The target, a Fis family transcriptional regulator from Neptuniibacter: MNKSDKKLEKALRESLTEVCDIALESVAGFQWITHRVDFKRFPDSLRIVAVFATDDDISHAKSHREDLYLQSLITDKLTSAGIKLKKPEKQIFLDSEQACDLQCEGDWNRKLLRY

The starting antibody Fv: VH: QVQLTESGPGLVAPSQSLSITCTVSGFSLKKYHVHWVRQPPGKGLEWLVVIWLDDETDYNSALKSRLSISKDNSKSQVFLKMNSLQTDDTAMYYCARFPPMDYWGQGTTLTVSS VL: DIELTQSPATLSVTPGDSVSLSCRASQSVSRYLHWYQQKSHESPRLLIKYASTRESGIPSRFSGSGSGTDFTLSINSVETEDFGMYFCQQGYSTTYTFGGGTKLEIK

Computed backbone of the complex, before any changes:
Amino acid sequence: MNKSDKKLEKALRESLTEVCDIALESVAGFQWITHRVDFKRFPDSLRIVAVFATDDDISHAKSHREDLYLQSLITDKLTSAGIKLKKPEKQIFLDSEQACDLQCEGDWNRKLLRY
Amino acid sequence: QVQLTESGPGLVAPSQSLSITCTVSGFSLKKYHVHWVRQPPGKGLEWLVVIWLDDETDYNSALKSRLSISKDNSKSQVFLKMNSLQTDDTAMYYCARFPPMDYWGQGTTLTVSS
Amino acid sequence: DIELTQSPATLSVTPGDSVSLSCRASQSVSRYLHWYQQKSHESPRLLIKYASTRESGIPSRFSGSGSGTDFTLSINSVETEDFGMYFCQQGYSTTYTFGGGTKLEIK
């Protein structure tokens, strides 16, 4: 990973940490957030995964438009760091610890390969 | 700082319509939902309606035929209208920000009396 | 519509007592249950969100527990400023409801 890529990775991590701190207080069922990226195809390759406790928490979030709130929060924080998502609705995903336990035996390294 | 402030007519005759306004500051109506809640004198809280950040709405099912809610994002205002007022609509009316209802207005009193 | 039943309706206590307030839902609301305090002539104040998470600035003597249909607000060593009304509210449905309230009063 070159010097420019390390700078982008740091900016991503810092921005998503700010999102996480806010979302833990404001988004029911939210637990943590992570990303995947191929810097050769940045920013279009950027995938952001917000992890909830259960699938029911995801369904509740969608019916209460908290998925839209979280999408906006992520987009705003990344934009402030100089990272502009072109299609945030196609680059931000919701997943759950429940789904990871059922599908991947709790192994998030395996679960995140899908993104 | 987050603030919500209700304003309304105070006194209205039976069968007339209510129009009350919630003016907000410190947050965007494009990013938060706003609820209306009322409280008759000496009684509990009754949830009335929400306007979601995407302009969709959900209403208390018992009152839906008489209620409407709208907002003007550029003026930071949410509007509640209620038709066919009766004396049992007498209450304190609050607007509140969600999620969860962490910020409430001070309320505005509506009295429905002839 | 999801009905919330609060009990008791009134709870008379001496400062220093510890108390528990009950909220029961007519169907599961998961943990999407919130507790509010309302003092005389004031707007409601959020105490506990999502069954058990204390809102910022709320004293640690307040705690919440439960999930599904049965929820409890506990006040450990009641202080004089705690007297007033307590309401639960479900946020599971897109049509919200409040419980009827519990009045905490000085004995």

Numbering is sequential along each chain. Antibody residues are marked heavy or light, and all others belong to the target. The site was mostly helical. The light chain faced Glu25, Ala28, Asp57 and His60, the heavy chain covered the stretch from Arg65 to Asp76, and both met at His64. All structures and binding effects here came from a prediction model, with nothing measured at the bench. Each mutant was made from the baseline, the best design up to that point.

## Mutant 1

Tryptophan went in place of light Tyr32, which lay against Ala28 and His60 and hydrogen-bonded to Asp57. Predicted affinity fell. The larger ring kept the packing but lost the Asp57 bond, the likely cost.

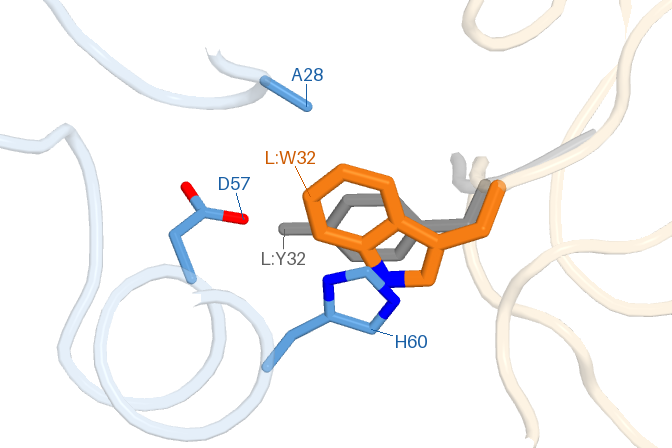
Tryptophan (orange) in place of light Tyr32 (gray), with target Ala28, Asp57 and His60 (blue). Here and below, any dashes link polar atoms that lie close in one sampled model; the text goes by what most predictions agree on, which may be fewer bonds.

## Mutant 2

In CDR-L3, glutamate went in place of light Gly91, whose backbone hydrogen-bonded to His60 and His64. The mutant was more likely to bind, by the model, and became the baseline. Glutamate preserved those bonds and also rested against His60, probably filling space that glycine had left empty.

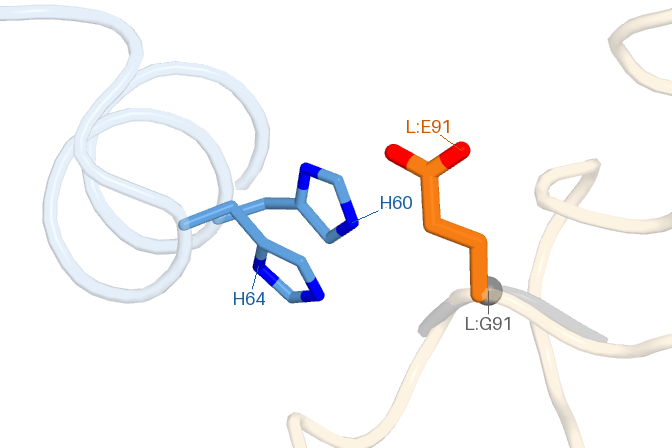
Glutamate in place of light Gly91, with His60 and His64.

## Mutant 3

Heavy Leu53 in CDR-H2 packed against Leu68 and Tyr69. With isoleucine in its place, predicted affinity dropped. The isomer only grazed Arg65 and Leu68, and heavy Tyr32 lost Tyr69. Branching nearer the backbone apparently fitted this hydrophobic patch less well.

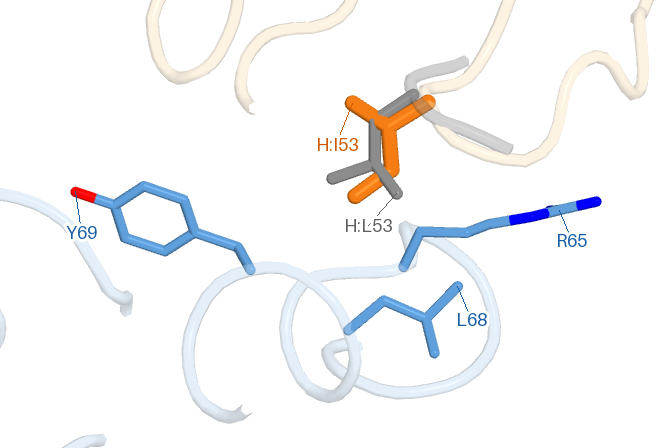
Isoleucine in place of heavy Leu53, with Arg65, Leu68 and Tyr69.

## Mutant 4

Lysine was tried in place of light Arg31, which had paired with Asp57 at the start but had no stable contact in the baseline. Predicted affinity hardly moved, so arginine stayed. Lysine touched Ala28 and formed a salt bridge with Asp57, to no evident benefit.

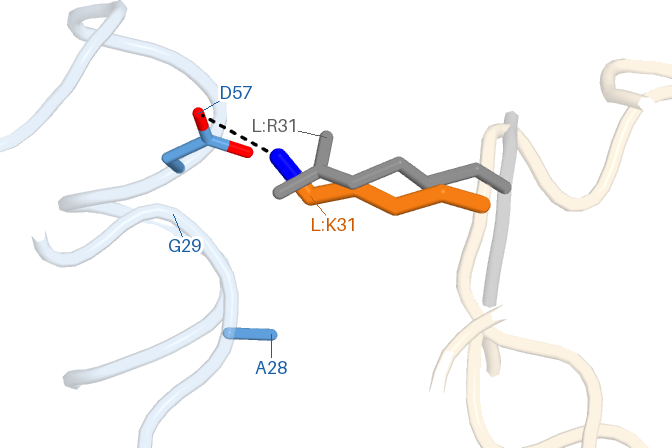
Lysine in place of light Arg31, with Ala28, Gly29 and Asp57.

## Mutant 5

This edit put tyrosine in place of heavy Asp54, which formed a salt bridge with Arg65 and touched Leu68. Predicted affinity fell sharply. The neutral ring retained only Leu68. Heavy Glu56 paired with Arg65 instead, but seemingly could not make up for the original bridge.

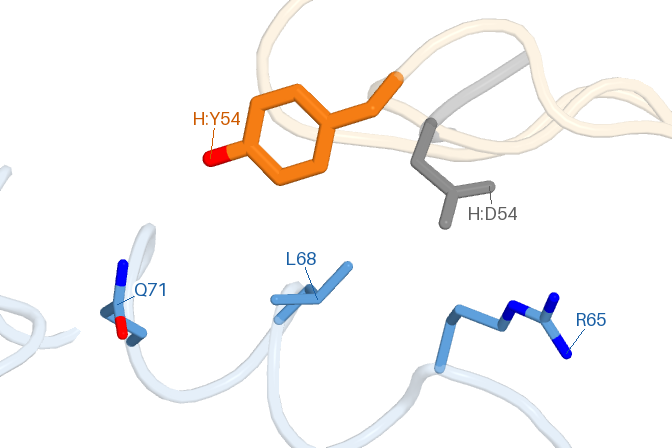
Tyrosine in place of heavy Asp54, with Arg65, Leu68 and Gln71.

## Mutant 6

Glutamate went in place of light Tyr32, the CDR-L1 partner of Ala28, Asp57 and His60. The model rated this mutant far less likely to bind. It could not place the antibody reliably, leaving the new contacts unknown. Removing the ring and bringing an acid near Asp56 and Asp57 plausibly both hurt.

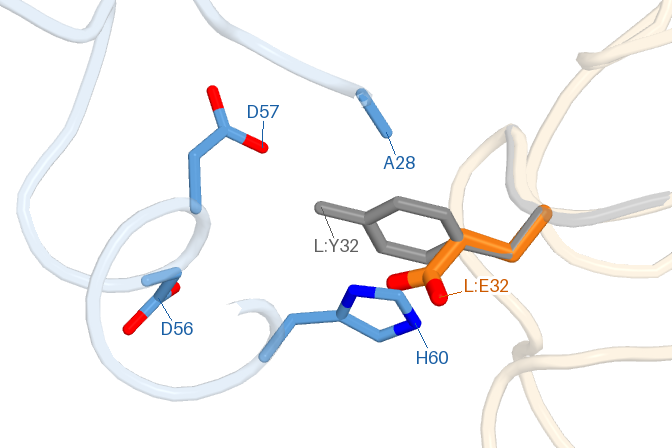
Glutamate in place of light Tyr32, overlaid on the baseline pose, with Ala28, Asp56, Asp57 and His60.

## Mutant 7

Heavy His33 in CDR-H1 hydrogen-bonded to the His64 backbone. Phenylalanine in its place lowered predicted affinity. The new ring leaned on Arg65, while heavy Asp54 lost its salt bridge there. The position probably needed a ring capable of hydrogen bonding.

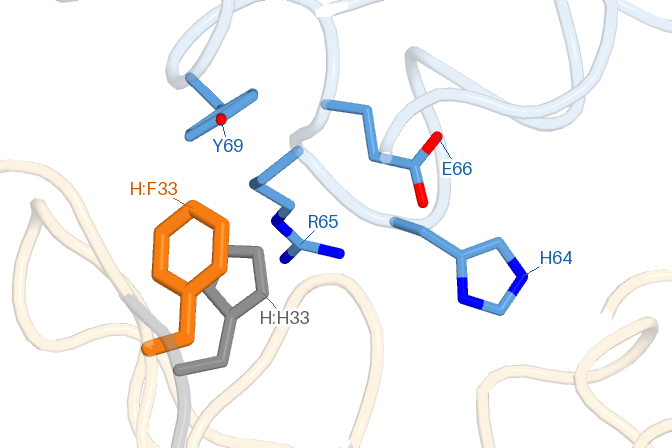
Phenylalanine in place of heavy His33, with His64, Arg65, Glu66 and Tyr69.

## Mutant 8

Aspartate in place of light Arg31 reversed the charge of a residue with no lasting target contact. The fall in predicted affinity was large. Aspartate found no partner either. Since lysine had been tolerated, repulsion from nearby Asp57 was a reasonable explanation.

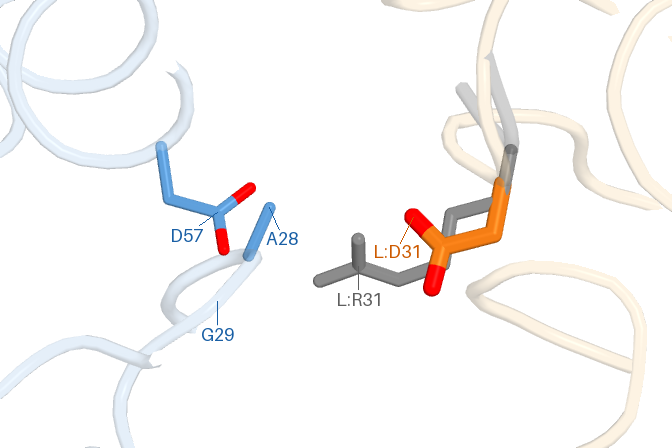
Aspartate in place of light Arg31, with Ala28, Gly29 and Asp57.

## Mutant 9

Glycine in place of heavy Leu53 removed the side chain lying on Leu68 and Tyr69. By the model, binding became much less likely. Glycine made no consistent contact, and heavy Lys31 and heavy Tyr32 lost Asp76 and Tyr69, respectively. As with isoleucine, this suggested that leucine also helped seat the neighbouring loop.

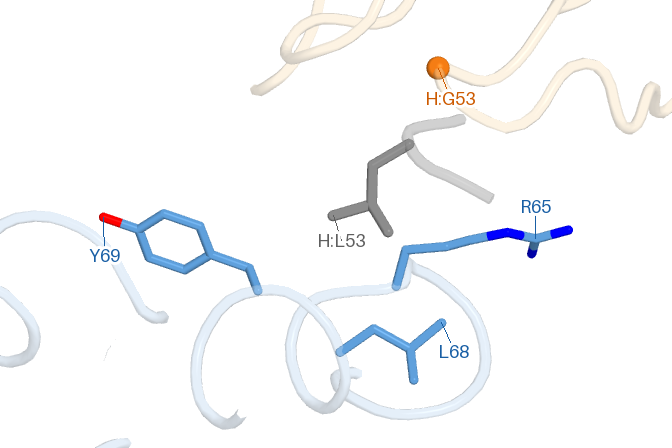
Glycine in place of heavy Leu53, with Arg65, Leu68 and Tyr69.

## Mutant 10

Tryptophan was tried again in place of light Tyr32, now alongside light Glu91. The tyrosine still contacted Ala28, Asp57 and His60. Predicted affinity declined. Tryptophan packed against all three and hydrogen-bonded to Asp56, but the Asp57 hydrogen bond was lost, as was the salt bridge from light Lys49 to Glu25. Tyrosine's hydroxyl again seemed to matter more than bulk.

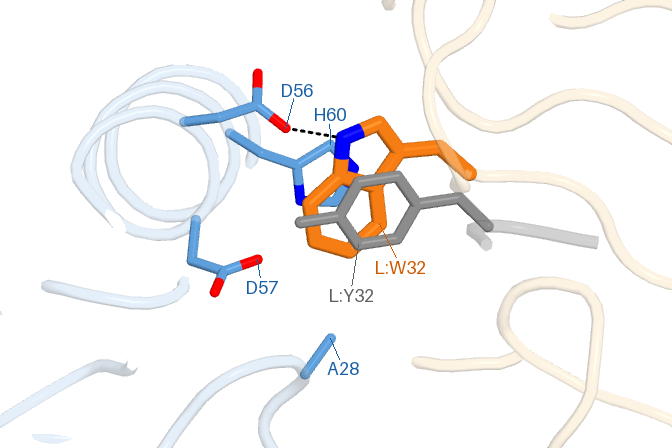
Tryptophan in place of light Tyr32, with Ala28, Asp56, Asp57 and His60.

## Mutant 11

Asparagine went in place of light Ser93, whose backbone hydrogen-bonded to His64. This mutant was less likely to bind, by the model. Asparagine merely brushed His64, and light Thr94 came away from Ser63, so the larger side chain may have shifted CDR-L3.

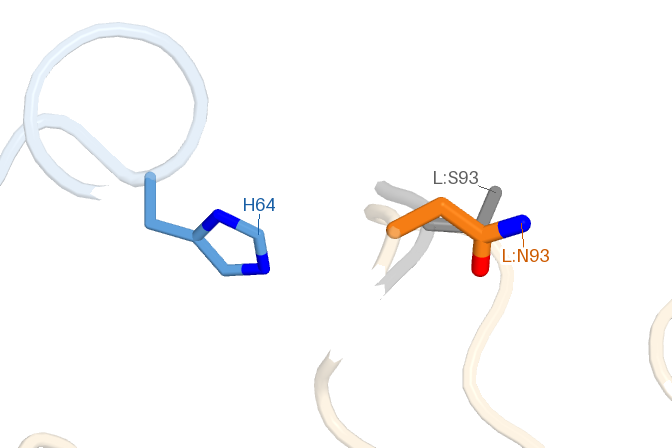
Asparagine in place of light Ser93, with His64.

## Mutant 12

Light Tyr50 in CDR-L2 rested on Ala28. With glutamine in its place, predicted affinity rose, and the edit joined the baseline. Glutamine still covered Ala28, while heavy Pro99 reached Ser26. Perhaps the slimmer side chain let this edge settle closer.

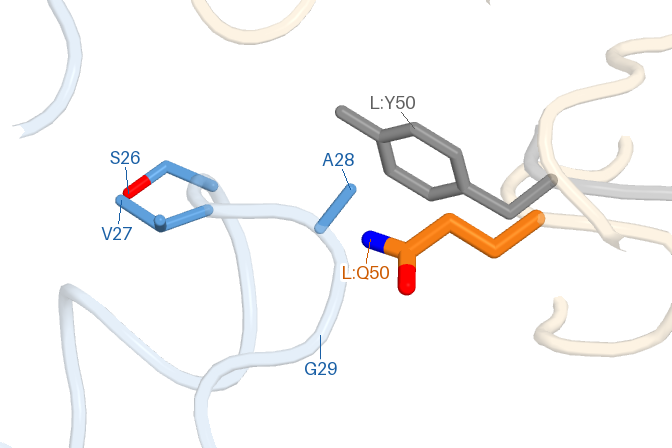
Glutamine in place of light Tyr50, with Ser26, Val27, Ala28 and Gly29.

## Mutant 13

Isoleucine went in place of heavy Lys31, which formed a salt bridge with Asp76. The model found binding more likely, and this mutant became the baseline. Isoleucine nestled against Tyr69, Ser72, Leu73 and Asp76, and heavy Tyr32 gained a hydrogen bond to Tyr69. Covering this helix face was probably worth more than the charge pair.

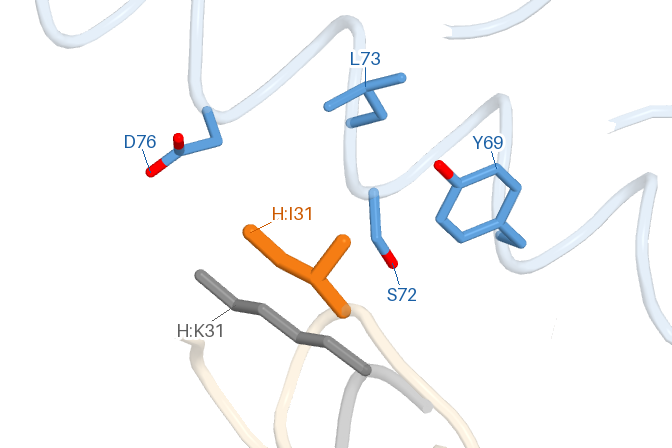
Isoleucine in place of heavy Lys31, with Tyr69, Ser72, Leu73 and Asp76.

## Mutant 14

In CDR-H3, proline went in place of heavy Phe98, which by now lay against His64 and Glu66. Predicted affinity fell. Proline held neither residue, and heavy Ile31 lost Leu73. The missing ring was the likely cause, though a more constrained backbone may have contributed.

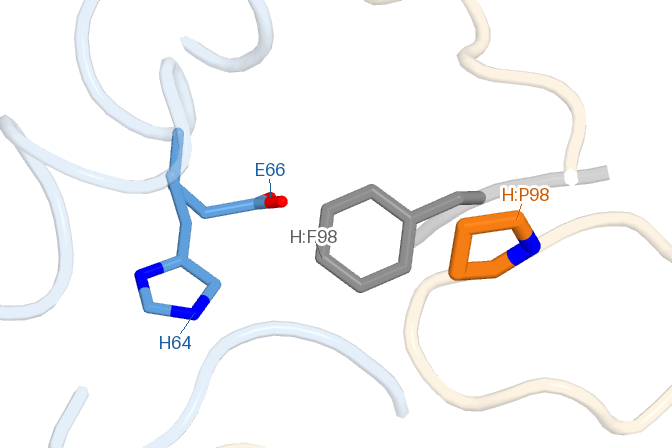
Proline in place of heavy Phe98, with His64 and Glu66.

## Mutant 15

Lysine was retried in place of light Arg31, which still lacked a steady partner. Predicted affinity was essentially unchanged, and the baseline stood. The Asp57 salt bridge reappeared, suggesting again that either positive side chain served, with or without a direct pairing.

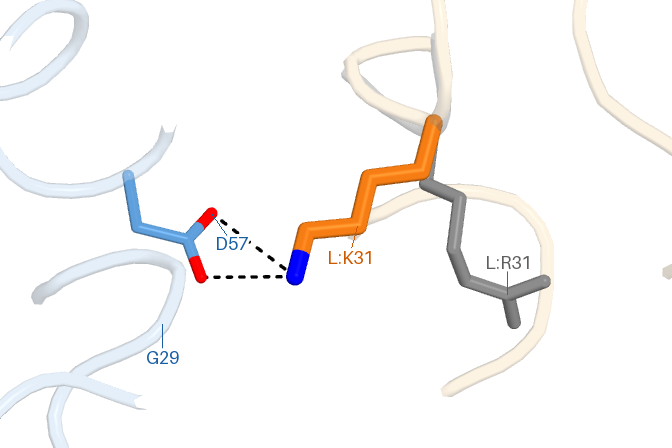
Lysine in place of light Arg31, with Gly29 and Asp57.

## Mutant 16

Heavy Tyr32 both packed against Tyr69 and hydrogen-bonded to it. Valine in its place sent predicted affinity steeply down. It made no stable contact, and heavy Ile31 lost Tyr69, Leu73 and Asp76. The tyrosine apparently braced its neighbour as well as gripping the target.

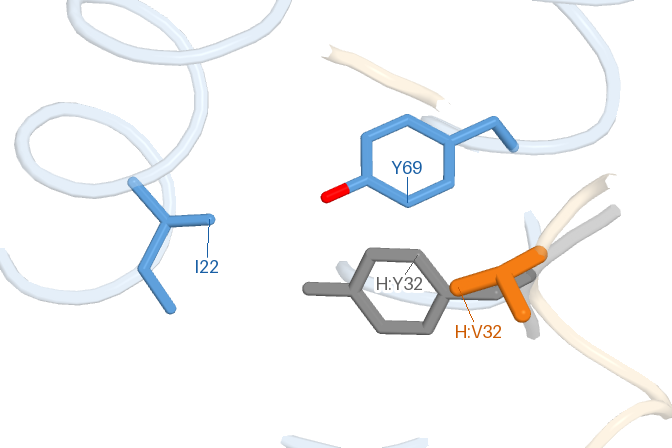
Valine in place of heavy Tyr32, with Ile22 and Tyr69.

## Mutant 17

Proline went in place of light Tyr96, which touched and hydrogen-bonded to His64. The mutant was about as likely to bind, by the model, and was not carried forward. Proline lost both interactions, while light Ser93 regained its backbone bond to His64 and light Thr94 returned to Ser63, possibly compensating.

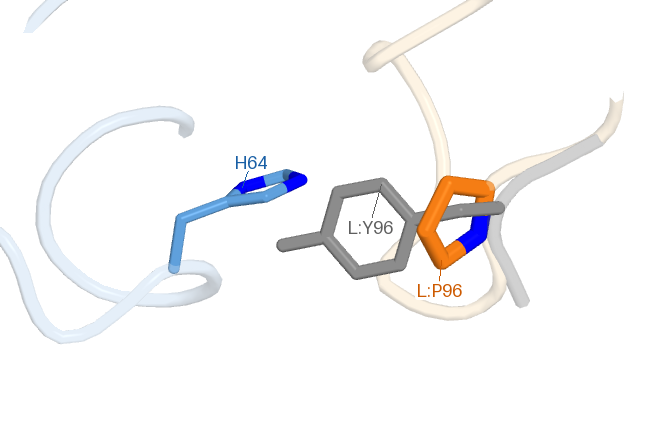
Proline in place of light Tyr96, with His64.

## The best design

Mutant 13 was the best overall, with predicted affinity far above the start and a confidently modelled interface. It carried glutamate in place of light Gly91, glutamine in place of light Tyr50 and isoleucine in place of heavy Lys31.

Its sequence: VH: QVQLTESGPGLVAPSQSLSITCTVSGFSLKIYHVHWVRQPPGKGLEWLVVIWLDDETDYNSALKSRLSISKDNSKSQVFLKMNSLQTDDTAMYYCARFPPMDYWGQGTTLTVSS VL: DIELTQSPATLSVTPGDSVSLSCRASQSVSRYLHWYQQKSHESPRLLIKQASTRESGIPSRFSGSGSGTDFTLSINSVETEDFGMYFCQQEYSTTYTFGGGTKLEIK

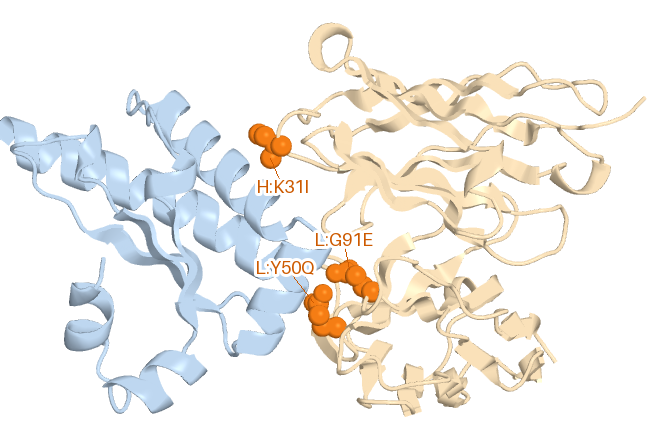
The whole final complex, with the target pale blue, the antibody pale orange and the edited side chains as orange spheres.

## What the target wanted

On the heavy chain, the predictions favored close packing over Leu68, Tyr69 and Leu73, supplied by heavy Ile31, heavy Tyr32 and heavy Leu53. Around His64 and Arg65, they preferred a hydrogen-bonding ring at heavy 33, an acid at heavy 54 and an aromatic at heavy 98.

On the light chain, they favored tyrosine at 32 for Asp57, glutamate at 91 against His60, glutamine at 50 beside Ala28, a small serine at 93 and either arginine or lysine at 31. Light Tyr96 appeared replaceable despite its contacts.

The edits most worth avoiding, by the model, were acids at light 31 or 32 near the target's aspartates, smaller side chains at heavy 32 or 53, and a neutral ring in place of the acid facing Arg65.